The site posed the problem of gripping a mixed surface, where hydrophobic side chains on loops and strands lay among charged and polar groups. A binder had to cover the greasy parts while leaving the polar ones either a partner or access to water. The target was a TNase-like domain-containing protein from Bacillales, possibly a single domain of it, and the binder was a nanobody.

Target sequence: MDEALVIPIGQVPVTFVDTVDGDTIKVRVKGKIETVRYLLIDTPESKKPDMCIQPYAMAAYLRNDELVKSGILTIELEQENTKDSYGRLLAYVYVDGKSVQETLLKEGFARVGYIMKPPYRYLDLYRDDESLARREKLNIWSRPNFVTKWGFSWCVS

Starting nanobody: EVQLVESGGGVVQPGGSLRLSCAASGFSISDDYMYWYRQAAGIERELIASISPDGSTSYVDSVKGRFTISRDNSENTMYLQMNSLRAEDTGLYYCALIEDVSSIRLLFSPGAYYWGQGTLVTVSS

Predicted structure:
């Protein structure tokens, strides 16, 4: 069932530096540190100064951290949308050729979001992955009205 | 000019061992990351292992514990020791260097790599 994934030449190897939150990491690429914001997904926020931590923010952070440390980290860019207005590199992220975005979506730690200018190669695939987690009411989907069309509602105690 | 030449491929039975060499010229193998890729028939080249300038190594899960990268800086040669070979290890093996580029987007073009000609490994009973 689980065949070994291949790392194709279109995925560029990078060196892990740090996990920022559930959808953002820092890597080194040819000697230069880049902040990578994951394309097409959004996770609950864990580090907002004036607010409580959103539910599942720590869980998403920890799962992302575990994934990106578990093997050879590679990234893939879109034709458009290479960087956001904050200068972050926008990318699809893989470990040993397995998508981190898909894993976070399937496990219910992320929603499909942060969509700017279509087309995106993996948007339909990611929506299917999200639907699996939503149907099973995993994690972020287990709390009624927490995931909204525009993000995550608010902190719930 | 950067050149990479692989050697050491051959036919071996399952469970056997081979040692591949990647002889480099035009740069020092300790100055940048070096990679091993392999290509089975009908599929794209896949990254299997890397070695950093400081000698740190990384491997995909399918080869961990069986394959080992090493290098000899005085011979400017990288090696891949392959043990416990399996039929699925059959393919062309390439060493690779990603060239320095002026922007990160250029790293994602096919022309960003220097390759050798490849060396064939066949694992069959």
């Amino acid at each position: 069932m689980d065949e070994a994934l291949v790392i194709p030449i279109g995925q560029v190897p990078v060196t892990f530096v740090d996990t920022v939150d559930g959808d953002t990491i820092k890597v080194r690429v040819k000697g230069k540190i880049e902040t990578v914001r994951y394309l097409l997904i959004d996770t609950p926020e864990s580090k907002k100064p004036d607010m409580c931590i959103q539910p599942y923010a720590m869980a998403a952070y920890l799962r992302n951290d575990e994934l990106v440390k578990s093997g050879i980290l590679t990234i893939e860019l879109e034709q458009e949308n290479t960087k956001d207005s904050y200068g972050r590199l926008l990318a699809y992220v893989y470990v040993d050729g397995k998508s981190v975005q898909e894993t976070l979506l399937k496990e219910g730690f992320a929603r499909v979001g942060y969509i700017m200018k279509p087309p995106y190669r993996y948007l339909d695939l990611y929506r299917d992955d999200e639907s699996l987690a939503r149907r099973e009411k995993l994690n972020i989907w287990s709390r009624p009205n927490f995931v909204t069309k525009w993000g995550f509602s608010w902190c719930v105690s | 000019e950067v050149q990479l030449v692989e050697s050491g491929g051959g036919v071996v039975q399952p469970g056997g061992s081979l040692r591949l060499s990647c002889a480099a010229s035009g740069f020092s193998i300790s100055d940048d990351y070096m990679y091993w890729y392999r290509q089975a028939a009908g599929i794209e080249r896949e990254l299997i292992a890397s070695i950093s300038p400081d000698g740190s190594t990384s491997y995909v899960d399918s080869v961990k514990g069986r394959f080992t990268i090493s290098r000899d800086n005085s011979e400017n040669t990288m090696y891949l020791q392959m043990n416990s070979l399996r039929a699925e290890d059959t393919g062309l093996y390439y060493c690779a260097l990603i060239e320095d580029v002026s922007s990160i987007r250029l790293l994602f073009s096919p022309g960003a790599y220097y390759w050798g000609q490849g060396t064939l490994v066949t694992v069959s009973s």

In the starting model, the nanobody's framework lay against target Val6, Ile7 and Ile9, while CDR3 reached across target Val12, Lys30 and Leu77. Numbering is sequential along each chain and follows no antibody scheme. Each variant was made from the incumbent, the best design up to that point, and compared with it. All structures and outcomes here are computed predictions, untested by experiment.

## Asparagine at 98

Asparagine in place of Ile98 was predicted to diminish binding greatly, and the starting design remained the incumbent. This CDR3 isoleucine had rested on target Pro13 while its backbone hydrogen-bonded to target Lys30. The variant gave no reliable pose, but a polar amide was probably a poor substitute for hydrocarbon beside a proline ring.

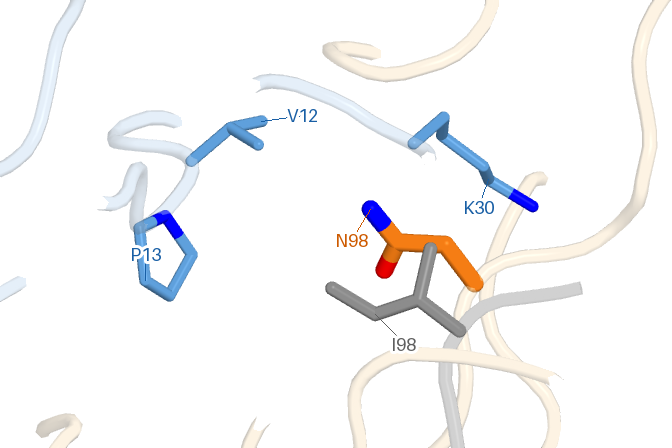
Asparagine (orange) in place of Ile98 (gray), with target Val12, Pro13 and Lys30 in blue. Here and below, any dashes link polar atoms that lie close in one sampled model; the text counts only contacts that most of the models share.

## Tyrosine at 100

Tyrosine in place of Asp100 ranked lower and was dropped. The aspartate, in CDR3, had formed a salt bridge with target Lys30. A neutral ring cannot supply that charge pairing, which may account for the loss, although the variant's placement was uncertain.

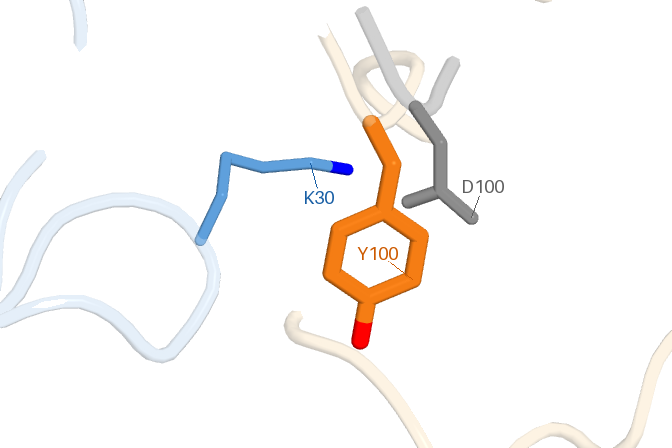
Tyrosine in place of Asp100, beside target Lys30.

## Tyrosine at 58

Tyrosine in place of Ser58 brought a large predicted loss and was set aside. The small CDR2 serine had sat against target Ile72. An aromatic ring can pack well on isoleucine, but there may have been too little room here. No dependable model of the complex emerged to confirm that.

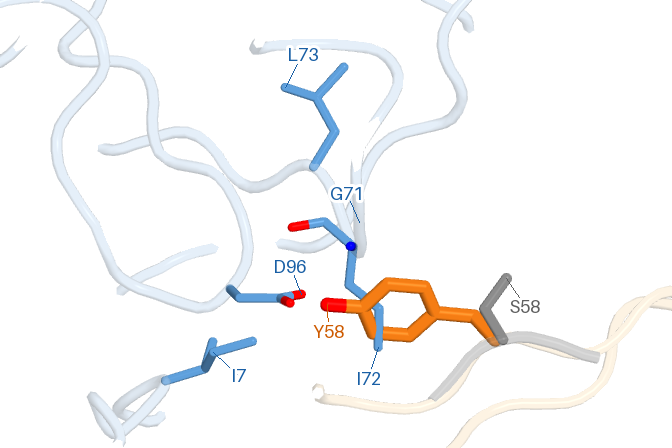
Tyrosine in place of Ser58, laid onto the earlier design's pose, with target Ile7, Ile72 and Asp96.

## Tryptophan at 108

With tryptophan in place of Phe108, predicted affinity was far lower, so phenylalanine stayed. Its ring had projected from CDR3 into a patch formed by target Val12, Ile75, Glu76 and Leu77. The variant could not be placed with confidence. Since tryptophan is also aromatic, its size or shape was the likelier trouble.

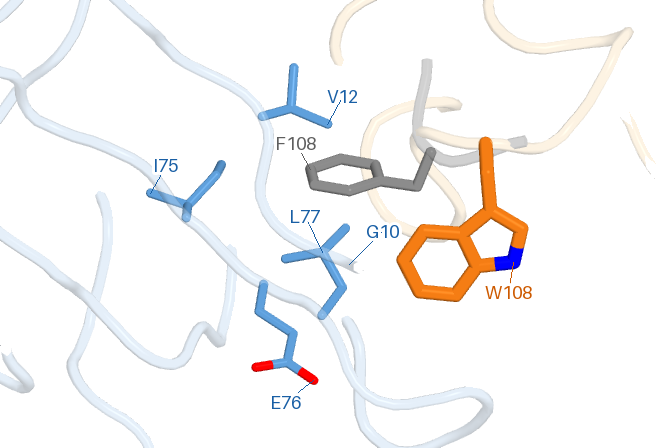
Tryptophan in place of Phe108, among target Val12, Ile75, Glu76 and Leu77.

## Glutamate at 108

Glutamate in place of Phe108 ranked far lower and was discarded. No trustworthy pose resulted. In the old arrangement, a carboxylate would have had to shed water against target Val12, Ile75 and Leu77, with the like charge of Glu76 nearby, a plausible penalty on top of losing the ring.

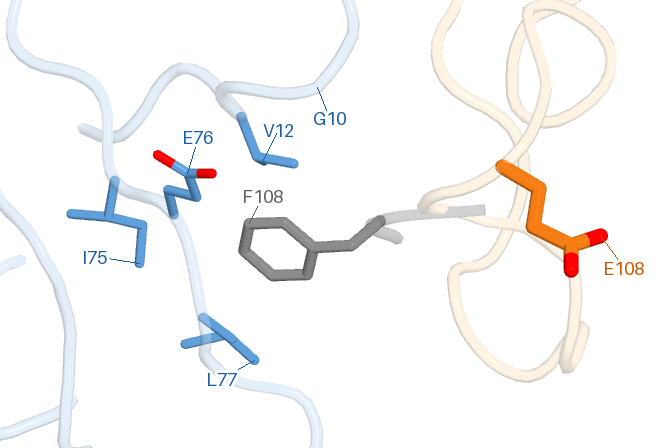
Glutamate in place of Phe108, overlaid on the earlier design's pose, with target Val12, Ile75, Glu76 and Leu77.

## Phenylalanine at 107

The variant with phenylalanine in place of Leu107 was predicted to bind much worse and was not kept. The CDR3 leucine had lain against target Val12 and Lys30. The new contacts were uncertain, but both residues are hydrophobic, which suggested that the larger, rigid ring fitted badly.

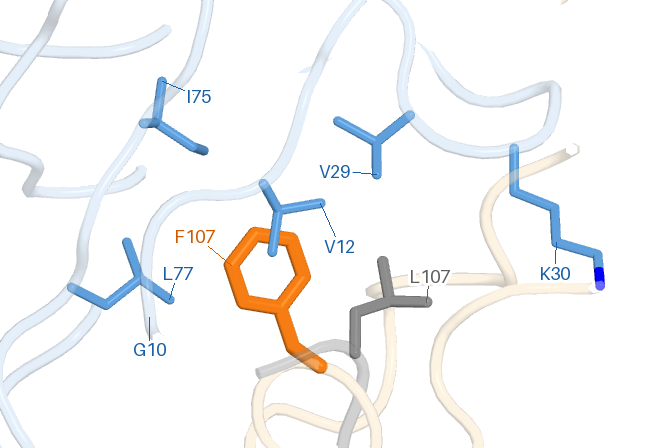
Phenylalanine in place of Leu107, near target Val12, Val29 and Lys30.

## Threonine at 108

Threonine in place of Phe108 gave a large predicted loss, leaving the incumbent unchanged. Short and partly polar, threonine presumably could not span the surface from target Val12 to Leu77 as the phenyl ring had. The modelling did not settle on a bound arrangement.

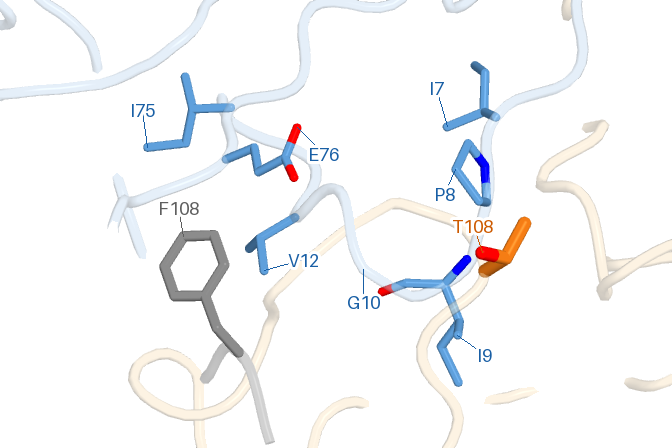
Threonine in place of Phe108, superimposed on the earlier design's pose, with target Val12, Ile75 and Glu76.

## Phenylalanine at 104

Phenylalanine in place of Ile104 was predicted to diminish binding, and isoleucine was retained. This CDR3 side chain had nestled against target Val29 and Leu89. A broad, flat ring may have matched those aliphatic partners less well, though the variant's pose was too doubtful to show it.

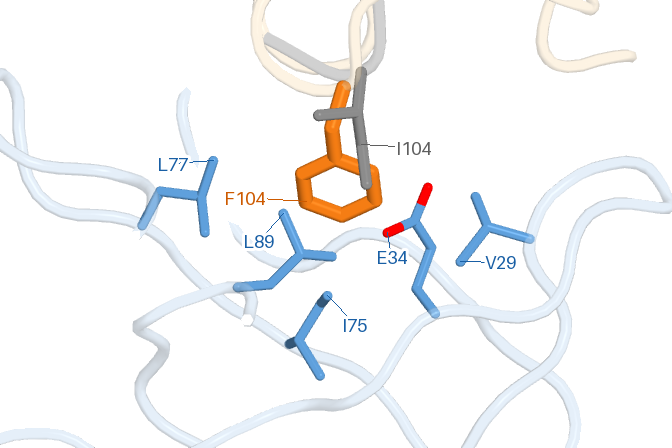
Phenylalanine in place of Ile104, with target Val29, Glu34 and Leu89.

## Leucine at 113

Leucine in place of Tyr113 ranked much lower and went no further. The tyrosine, near the end of CDR3, had covered target Ile9 together with the nanobody's Trp115. Leucine probably offered too small a face for that job, but there was no reliable complex to inspect.

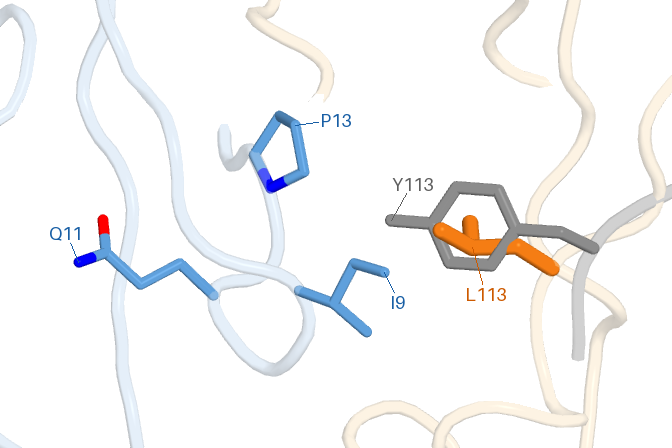
Leucine in place of Tyr113, near target Ile9, Gln11 and Pro13.

## Leucine at 98

Leucine in place of Ile98 was predicted to boost binding, and this variant became the incumbent. The backbone hydrogen bond to target Lys30 persisted, while the packing shifted from target Pro13 to Lys30 itself. Leucine and isoleucine are isomers, so the gain pointed to shape. Branching one carbon farther from the backbone may have let the side chain lie more comfortably along the lysine's hydrocarbon stem.

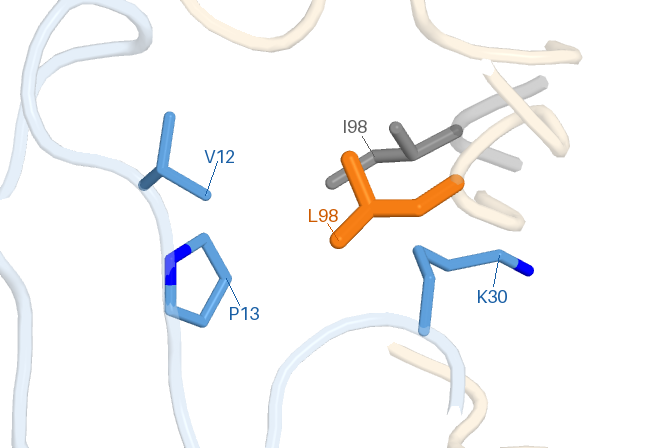
Leucine in place of Ile98, with target Val12, Pro13 and Lys30.

## Asparagine at 58

Asparagine in place of Ser58 left predicted affinity about the same, so the incumbent kept its serine. Either residue leaned on target Ile72. Set beside the tyrosine result, this suggested room for a modest polar side chain, with no evident reward for the amide.

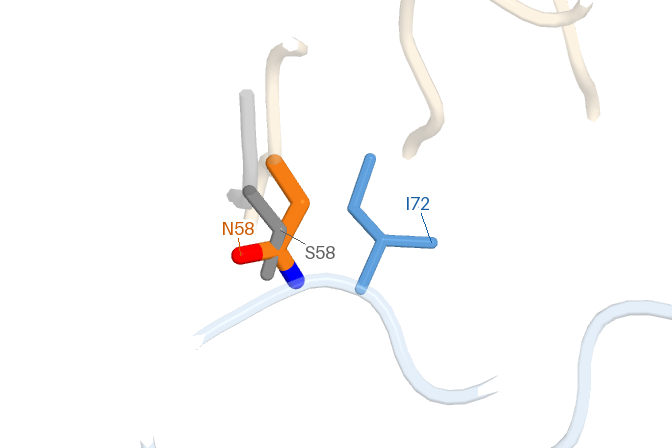
Asparagine in place of Ser58, beside target Ile72.

## Leucine at 104

With leucine in place of Ile104, the nanobody was predicted to bind worse, and the mutation was dropped. Leucine still met target Val29 and Leu89 and also reached Glu34, so the contacts did not readily explain the loss. As phenylalanine had also ranked lower, isoleucine's compact, beta-branched shape may have mattered here.

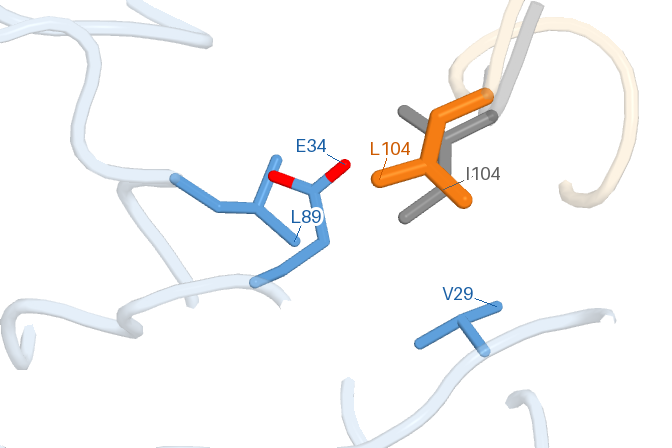
Leucine in place of Ile104, among target Val29, Glu34 and Leu89.

## Tyrosine at 108

Tyrosine in place of Phe108 was predicted to diminish binding sharply and was rejected. The only addition was a hydroxyl, yet the complex could no longer be modelled with confidence. The patch around target Val12, Ile75 and Leu77 may have offered that group neither space nor a hydrogen-bonding partner.

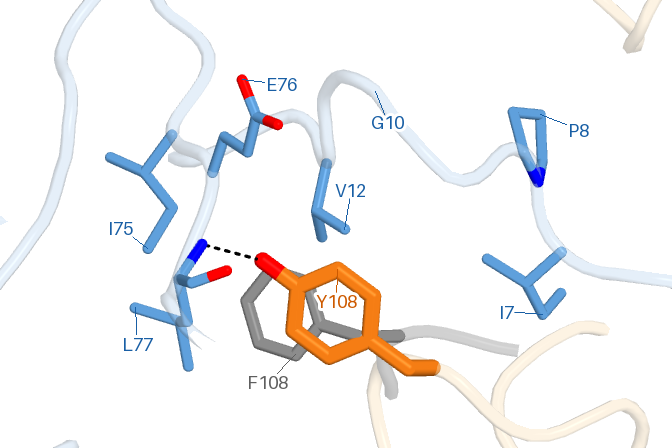
Tyrosine in place of Phe108, with target Val12, Ile75, Glu76 and Leu77.

## Valine at 98

Valine in place of Leu98 ranked far lower, and leucine stayed. The variant's pose was unresolved, but valine was probably too short to reproduce leucine's packing on target Lys30 or isoleucine's on Pro13. Together with asparagine, it implied that this position needed both nonpolar character and reach.

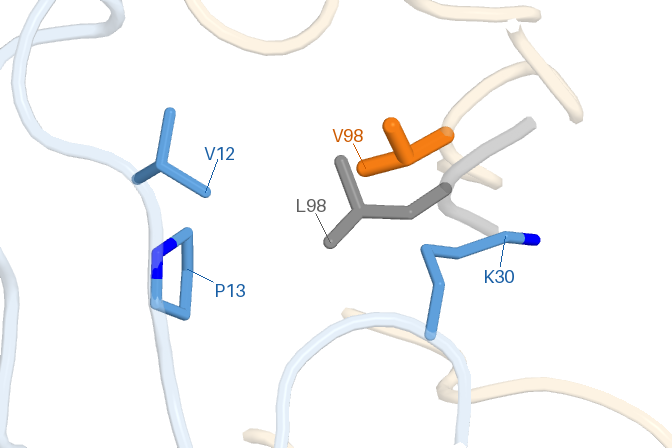
Valine in place of Leu98, near target Val12, Pro13 and Lys30.

## Threonine at 108, alongside Leu98

Threonine in place of Phe108, now in the design carrying Leu98, again brought a large predicted loss and was discarded. Once more no credible pose emerged. The leucine apparently could not compensate for removing the ring from target Val12, Ile75, Glu76 and Leu77.

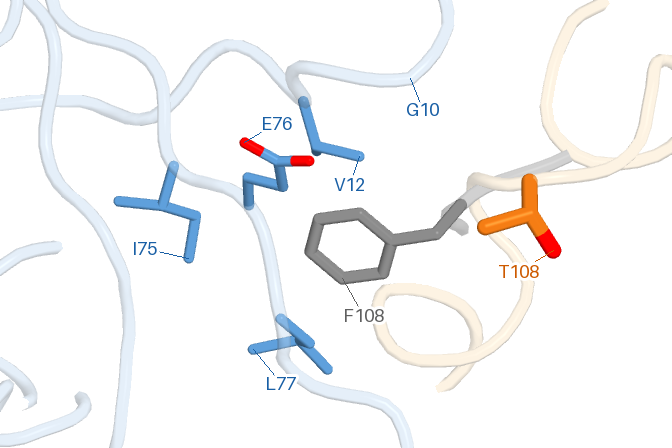
Threonine in place of Phe108, laid onto the earlier design's pose, with target Val12, Ile75, Glu76 and Leu77.

## Glutamine at 99

With glutamine in place of Glu99, predicted affinity was higher, and the mutation joined Leu98 in a new incumbent. Before and after, this CDR3 residue only grazed target Lys30. Some packing even disappeared elsewhere: nanobody Tyr33 on target Thr15, Leu98 on target Lys30, and Leu107 on target Val12. The contacts therefore did not explain the gain. Removing a charge that formed no salt bridge with the target might have eased desolvation or favored the loop's bound shape.

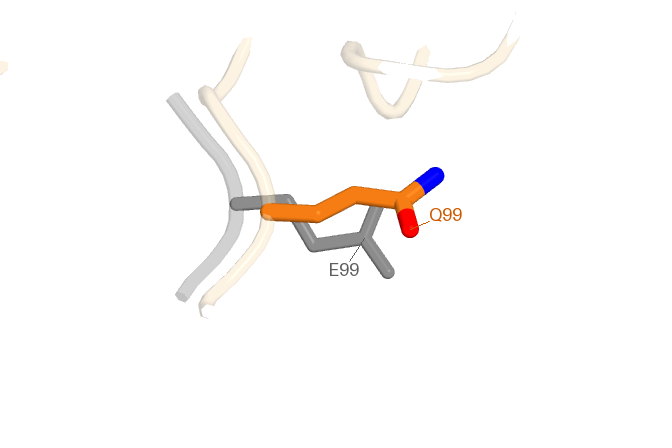
Glutamine in place of Glu99, with no target residue near enough to be drawn.

## Arginine at 32

Arginine in place of Asp32 ranked much lower and was not carried forward. The CDR1 aspartate had made a salt bridge to target Lys30. Although the variant could not be positioned reliably, reversing the charge would be expected to turn that attraction into repulsion.

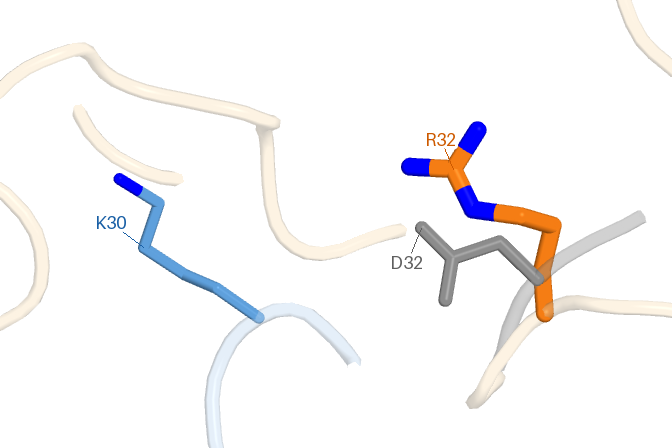
Arginine in place of Asp32, beside target Lys30.

## Valine at 105

Valine in place of Arg105 yielded a predicted gain and was kept. In the incumbent, this CDR3 arginine had lain on target Leu77 and hydrogen-bonded to target Thr82 and the backbone of Glu78. Valine gave up those bonds and packed against Leu77 and Thr82, while nanobody Asp32 and Leu98 picked up packing on target Lys30. Arginine's hydrogen bonds may not have repaid the cost of ordering and desolvating a long, charged side chain, though the adjustment around Lys30 could also have contributed.

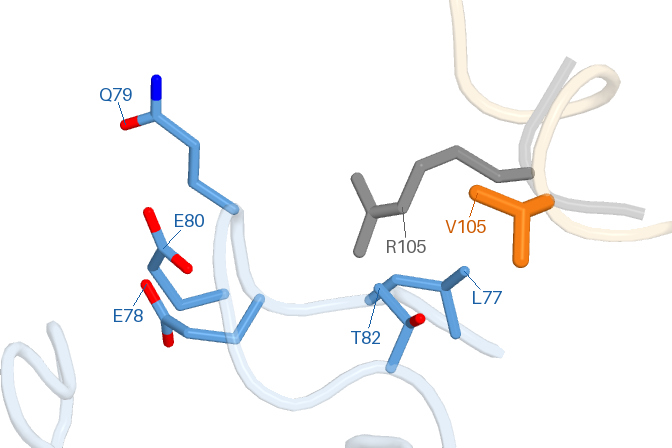
Valine in place of Arg105, with target Leu77, Glu78, Gln79 and Thr82.

## The resulting design

The best design overall carried Leu98, Gln99 and Val105, all in CDR3. It was predicted to bind far better than the start, and its interface was modelled with confidence.

Final nanobody: EVQLVESGGGVVQPGGSLRLSCAASGFSISDDYMYWYRQAAGIERELIASISPDGSTSYVDSVKGRFTISRDNSENTMYLQMNSLRAEDTGLYYCALLQDVSSIVLLFSPGAYYWGQGTLVTVSS

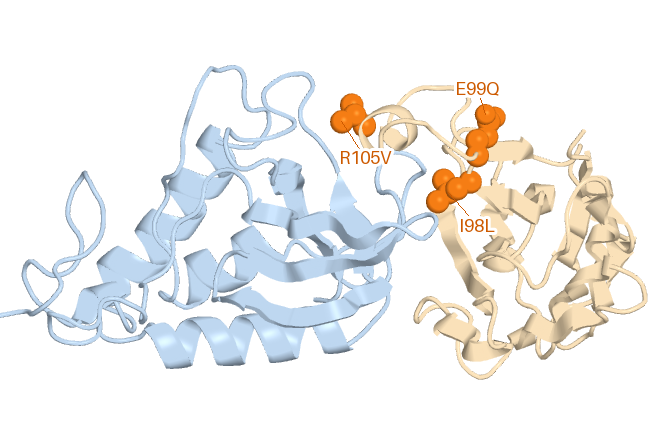
The whole final complex, with the target pale blue, the nanobody pale orange and the side chains that differ from the start as orange spheres.

## What the target asked of a binder

The predictions favored closely fitted hydrophobic side chains in CDR3. Position 108 was best served by phenylalanine against target Val12, Ile75, Glu76 and Leu77, and every replacement tried was a large predicted loss. Leucine was preferred at 98 against target Val12 and Lys30, isoleucine at 104 against Val29 and Leu89, valine at 105 against Leu77 and Thr82, and tyrosine at 113 over Ile9. The framework, which was never varied, supplied further packing along target Val6 to Ile9 and a backbone hydrogen bond from its Leu47 to target Ile7.

Negative charge was favored where it paired directly with target Lys30, at nanobody Asp32 and Asp100, whereas neutral residues ranked higher at 99 and 105. Serine and asparagine served about equally at 58. The predictions argued against giving up the salt bridges to Lys30, putting aromatic rings at 58, 104 or 107, and placing short or polar side chains at 98 or 108.